Researcher: The target is a PIN domain-containing protein from Leptospiraceae: MIYYIETSIILSIILGDHFNDKAVKIWNAPSEKVSSILTLIEATIVLRRFFKNNKKNLPTQWLSKHEKLLKELLSECSLMKIDESIQSIIELKKDIADCRSLDGIHIATAIFLKDVMHSSNFAFHSFDTRVNEVAAKFGLRPNIA

The starting binder is: MRRWRYQTFAFFFKMLMRKYRRRYPRLYRLYLRLVREGRLSREERREVREYLEEILRDAGEEIRRPVEYMLRDRDFYE

The two are predicted to dock like this:
Amino acid sequence: MIYYIETSIILSIILGDHFNDKAVKIWNAPSEKVSSILTLIEATIVLRRFFKNNKKNLPTQWLSKHEKLLKELLSECSLMKIDESIQSIIELKKDIADCRSLDGIHIATAIFLKDVMHSSNFAFHSFDTRVNEVAAKFGLRPNIA
Amino acid sequence: MRRWRYQTFAFFFKMLMRKYRRRYPRLYRLYLRLVREGRLSREERREVREYLEEILRDAGEEIRRPVEYMLRDRDFYE
């Protein structure tokens, strides 16, 4: 079972939002976890912005601790690069334009992997409703137990 | 380190080894070294390429596309 992990899942685990219990459950399910190098980029920027905006209320080591946790979690994933294979998917699948550019890269990466692997055991996990609505057009759905 | 740019290649390598590790035990040891150390030597990368070319000659359709991707991946060989 391949799980594509979109950035919102990782951030929920690290920052502990209202989806945290669901995120941990998804993460602990037996799966081959994949994502994009974009996930590392996005989560790093979010953590740094959060620290910058909340510095007075956070320990001085908060950022380094959370960036270490991010890297530990993503070491369990295979992070797909953004190359011409991803661009080719975006050019072919015009409906990807129904979402933001960064969301489109996640969706295109998932389409690429599903297509190349010919796998019926592929789940796409995100807590972003808009991402999930666009992903569903390409047969990308969460694994509902 | 890493190498984040090798991870697409490493993912397809892992999937390939689930099917071929018994037939190609040396290739599987190269895969394990890549996982453990995050890189292979230039000679080891050339050896992997030779195995992939051999597998491609005999591949059915389900294996062809991942192997073709791996053979074209400049980040792994450079």

Modeller: All structures and outcomes here are model predictions, and experiments might show otherwise.

Researcher: Does W4K/Y69H/D75Q improve the binder, or is it a liability?

Modeller: It's a severe predicted liability, leaving no reliable pose. Originally, binder W4 rests on target I37, L40 and L79, Y69 engages target D83 and F112, and D75 pairs with target K81. Lysine probably suits that hydrophobic patch poorly, but the mutations share the blame.

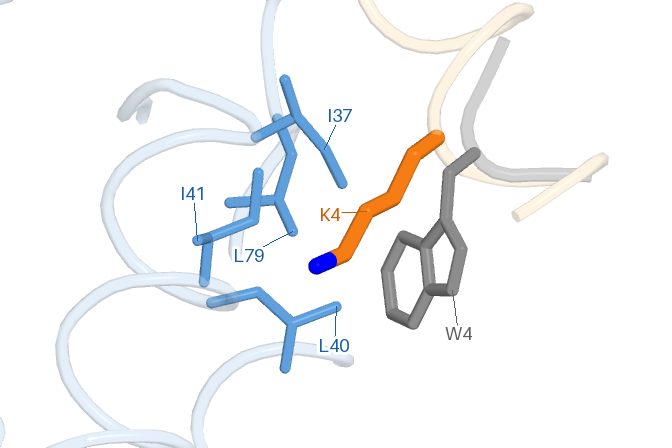
W4K overlaid on the earlier pose near I37, L40 and L79, with the old side chain gray, the new orange and target residues blue. The close-ups each come from a single predicted structure, whose polar contacts are dashed; some don't hold up in repeat predictions, and the text doesn't count them.

Researcher: What is the net effect of T8V/D73Y?

Modeller: A large predicted loss in binding, with the binder's placement uncertain. Its T8 touches target M80 and hydrogen-bonds to K81's backbone, while its D73 salt-bridges to K81. Valine lacks the hydroxyl and tyrosine the charge, so either could be responsible.

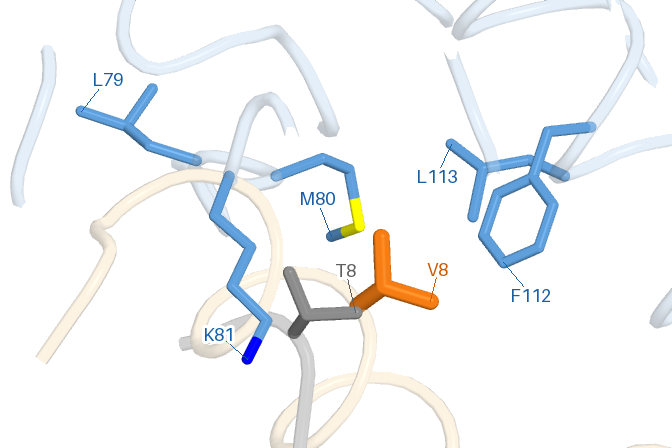
T8V overlaid on the earlier pose near target M80 and K81.

Researcher: Is K14E/R65H/Y69K likely to gain or lose affinity?

Modeller: Likely to lose a great deal; no dependable complex emerges. Binder K14 and R65 form salt bridges with target E32 and D115. Glutamate could repel E32, histidine is mostly uncharged, and lysine removes Y69's ring. Their effects can't be separated.

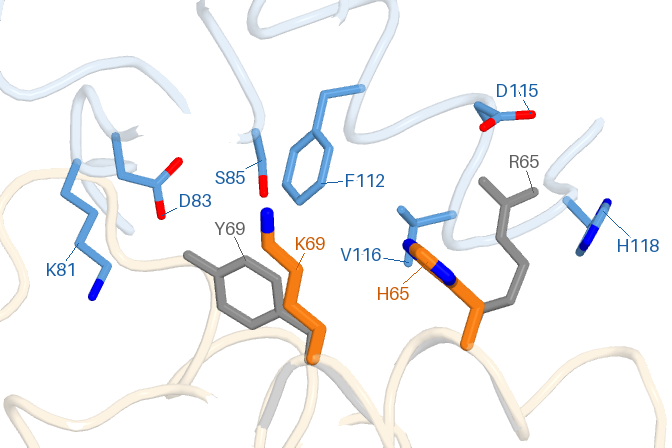
R65H and Y69K overlaid on the earlier pose near target D83, F112 and D115.

Researcher: Does Y69M alone make the binder stick better?

Modeller: No, predicted binding is much worse, and the pose is unresolved. Y69, on the binder's fourth helix, hydrogen-bonds to target D83 and lies against F112. Methionine offers neither hydroxyl nor ring, which plausibly explains the loss.

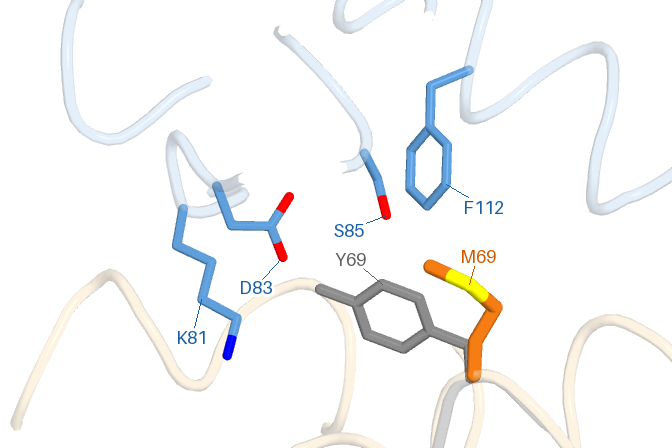
Y69M overlaid on the earlier pose near target D83 and F112.

Researcher: Would W4I/Q7M/T8L leave binding unaffected?

Modeller: No, computed binding drops sharply, with no trustworthy arrangement. On the binder's first helix, Q7 and T8 hydrogen-bond to the backbone of target L79 and K81. Hydrophobic side chains can't do that, and isoleucine may cover less of W4's patch. No mutation is isolated.

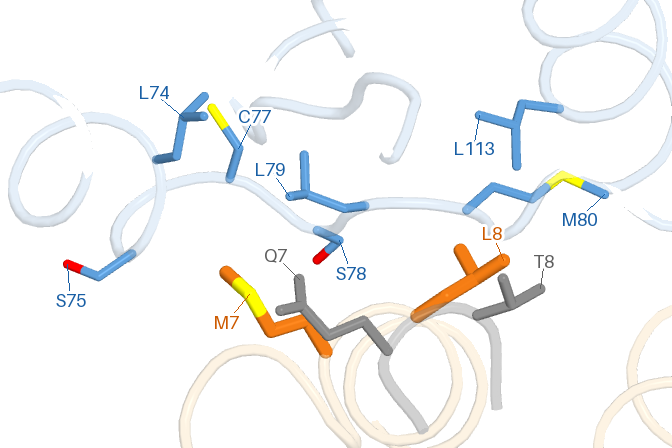
Q7M and T8L near target S78, L79 and M80.

Researcher: Is T8N/F12V a help or a liability?

Modeller: A major predicted liability; the binder has no settled position. Its F12 nestles among target F112, L113, V116 and M117, which valine may be too small to reach. Asparagine stays polar but differs from threonine in shape, so it may contribute too.

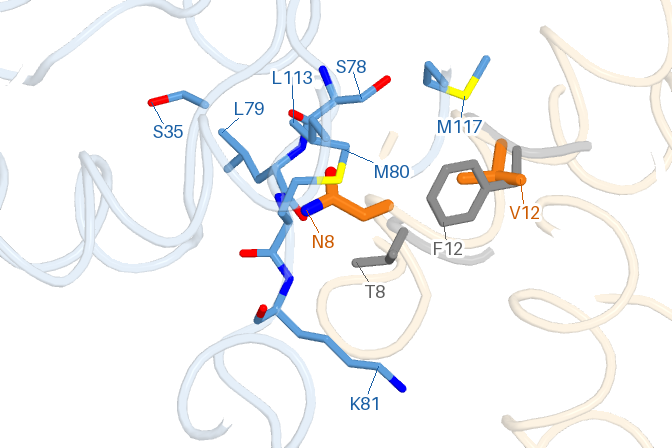
T8N and F12V overlaid on the earlier pose near target M80, K81 and L113.

Researcher: What does Y69L do overall?

Modeller: It brings a large predicted loss and an uncertain pose. Like methionine, leucine is hydrophobic but can't hydrogen-bond to target D83. Together they suggest this site needs tyrosine's ring, its hydroxyl or both.

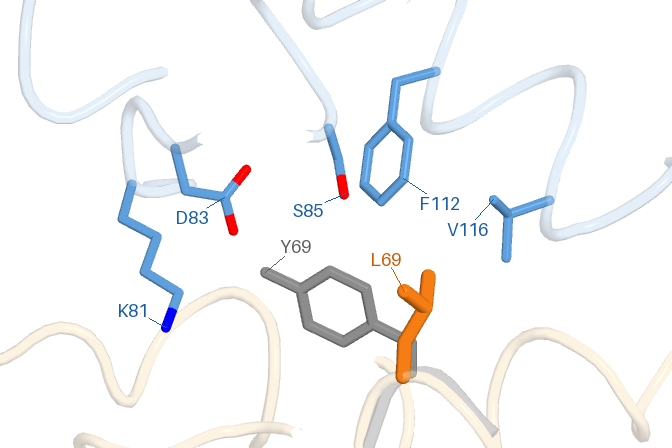
Y69L overlaid on the earlier pose near target D83 and F112.

Researcher: Should F12P gain or lose affinity?

Modeller: It's predicted to lose heavily, without a credible docking. Proline removes the ring from the target's hydrophobic patch around L113 and probably distorts the binder's first helix as well.

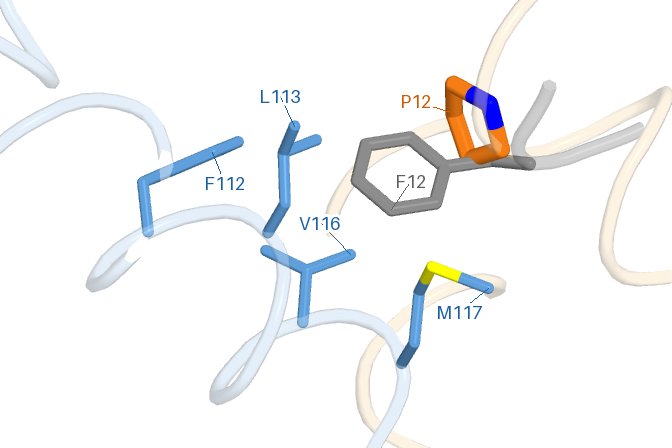
F12P near target F112, L113, V116 and M117.

Researcher: Does M15H make the binder hold on better?

Modeller: Yes, predicted binding improves. Binder M15 sits against target E32 and M117; histidine keeps that packing and adds a hydrogen bond to E32, although binder K14 stops packing against E32. A polar ring seems to suit this partly charged, partly hydrophobic spot. This becomes the best design so far.

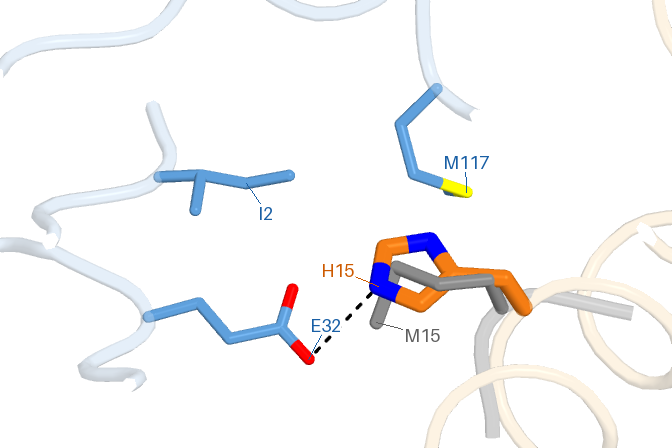
M15H near target I2, E32 and M117.

Researcher: Would adding Q7E/E61M leave binding unchanged?

Modeller: No, predicted binding falls steeply. Binder Q7 packs and hydrogen-bonds at target L79, whereas glutamate merely grazes K81, perhaps because it can't donate a hydrogen bond. Binder loop position 61 only brushes target H118 either way, so Q7E is the likelier cause, though unproven.

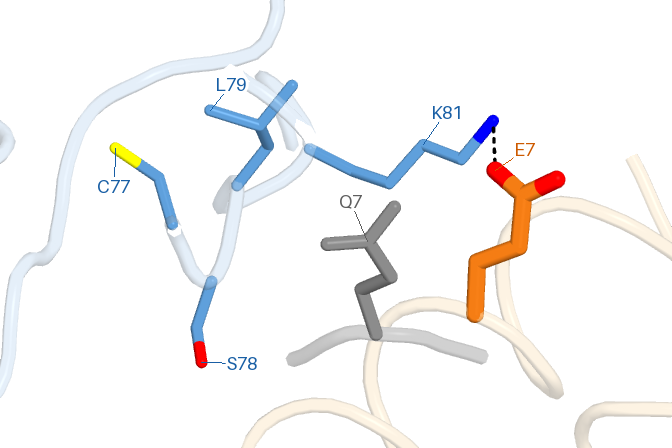
Q7E near target L79 and K81.

Researcher: Does W4Y/R65K help or hurt the best design so far?

Modeller: It improves predicted binding. In the M15H design, binder W4 touches target I37 and L40; tyrosine also reaches L79. Binder R65 hydrogen-bonds to target D115's backbone, whereas lysine forms a salt bridge with D115, keeps the V116 contact and adds H118. Either mutation may explain the gain, and both carry forward.

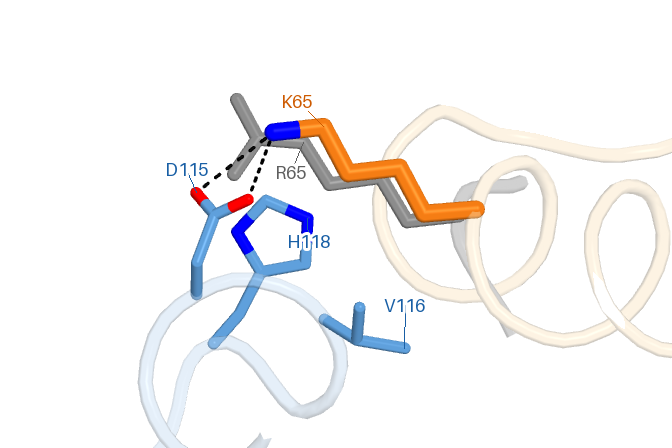
R65K near target D115, V116 and H118.

Researcher: What is the net effect of adding R3S/L27A/P66A?

Modeller: A predicted gain, so all three are kept. Binder positions 3 and 27 have no lasting target contact, before or after. Alanine at 66 touches target V116 less than proline does, while neighbouring binder K65 gains packing against D115. The fourth helix may settle differently, but the contacts don't clearly explain the improvement.

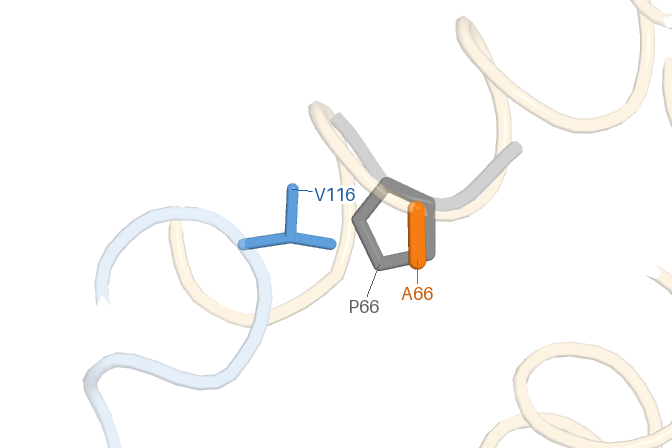
P66A beside target V116.

Researcher: Is E53R likely to raise or lower affinity?

Modeller: Probably neither; predicted affinity holds. Neither residue at this position in the binder's third helix steadily contacts the target, which may be why reversing the charge matters little. It isn't kept.

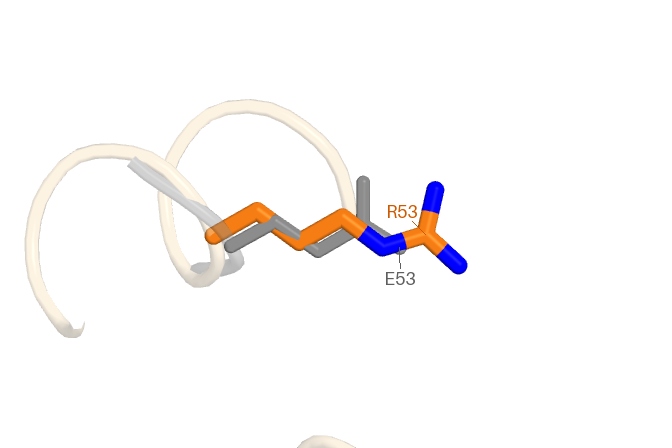
E53R, with no target residue close enough to draw.

Researcher: Does R33K make it stick better?

Modeller: No, modelled binding stays roughly where it is. This swap in the binder's second helix preserves the charge, and neither side chain engages the target. R33 stays.

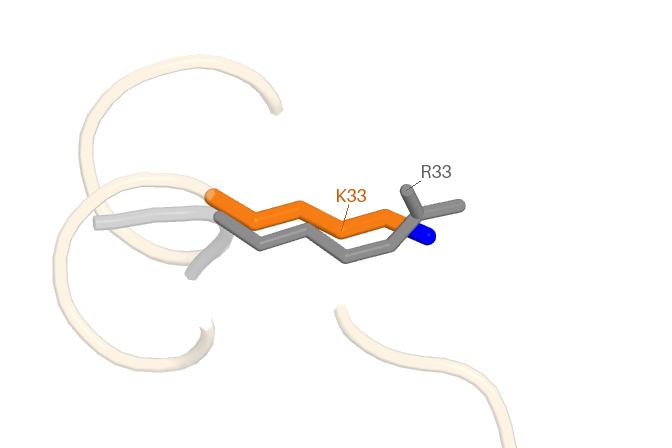
R33K, with no target residue near enough to show.

Researcher: Would R29E/I63V/E78D leave binding unaffected?

Modeller: Yes, essentially, in the prediction. Binder position 29 is in the second helix and the others are in loops, all without persistent target contacts before or after. None is carried forward.

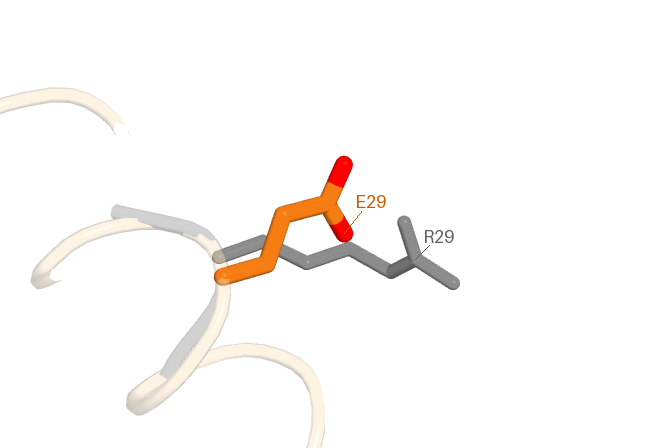
R29E, with no target residue within drawing range.

Researcher: Is Y6N/R33K/E53R an improvement or a liability?

Modeller: A serious predicted liability, with no reliable pose. R33K and E53R are each neutral alone, which points to Y6N or to the combination. Binder Y6 has no steady target contact, so contacts don't explain the loss; it may support the first helix, where asparagine is a poor helix former.

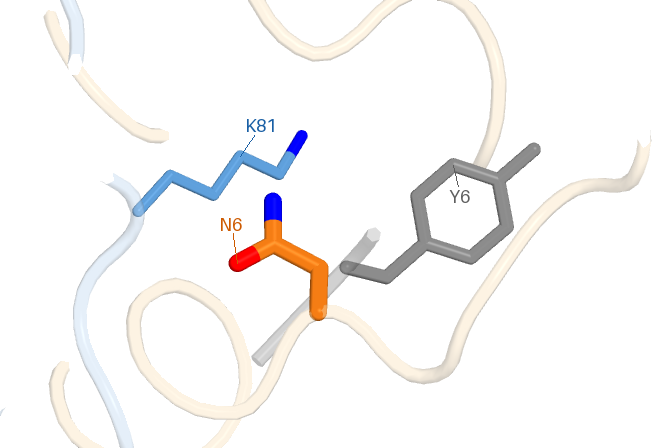
Y6N overlaid on the earlier pose near target K81.

Researcher: Which design comes out best?

Modeller: R3S/W4Y/M15H/L27A/R65K/P66A, with a confidently modelled interface and far better predicted binding than the start: MRSYRYQTFAFFFKHLMRKYRRRYPRAYRLYLRLVREGRLSREERREVREYLEEILRDAGEEIRKAVEYMLRDRDFYE

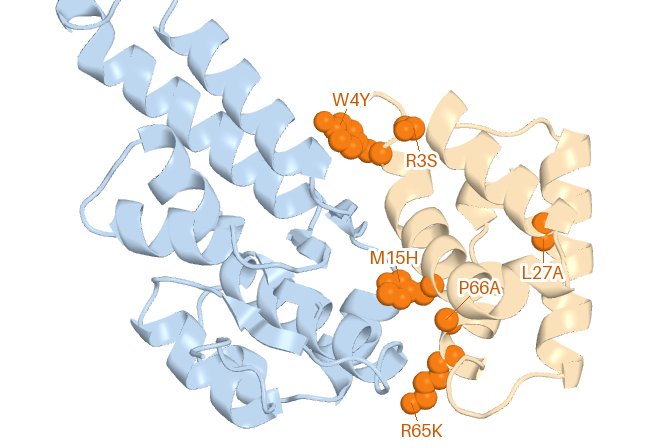
The final complex, with the target pale blue, the binder pale orange and mutated side chains as orange spheres.

Researcher: What does this target want from a binder?

Modeller: The predictions favor aromatics along the first helix: Y4 on target I37, L40 and L79, F11 against V34, M80, L113 and M117, and F12 in the patch around F112 and V116. Polar Q7 and T8 hydrogen-bond to the target's backbone at L79 and K81, while binder K14, H15 and R18 meet target E32 with positive charge or a hydrogen bond.

Elsewhere, they favor lysine at binder position 65 for target D115 and tyrosine at 69 for D83 and F112. Binder D73 and D75 pair with target K81, and binder E62 hydrogen-bonds to target S119.

They argue against aliphatic replacements for Y69 and proline at 12. Evidence from combined mutations also cautions against shrinking F12, replacing Q7 or T8, removing the salt-bridging charges, or assuming that a residue like Y6 is dispensable because it makes no steady target contact.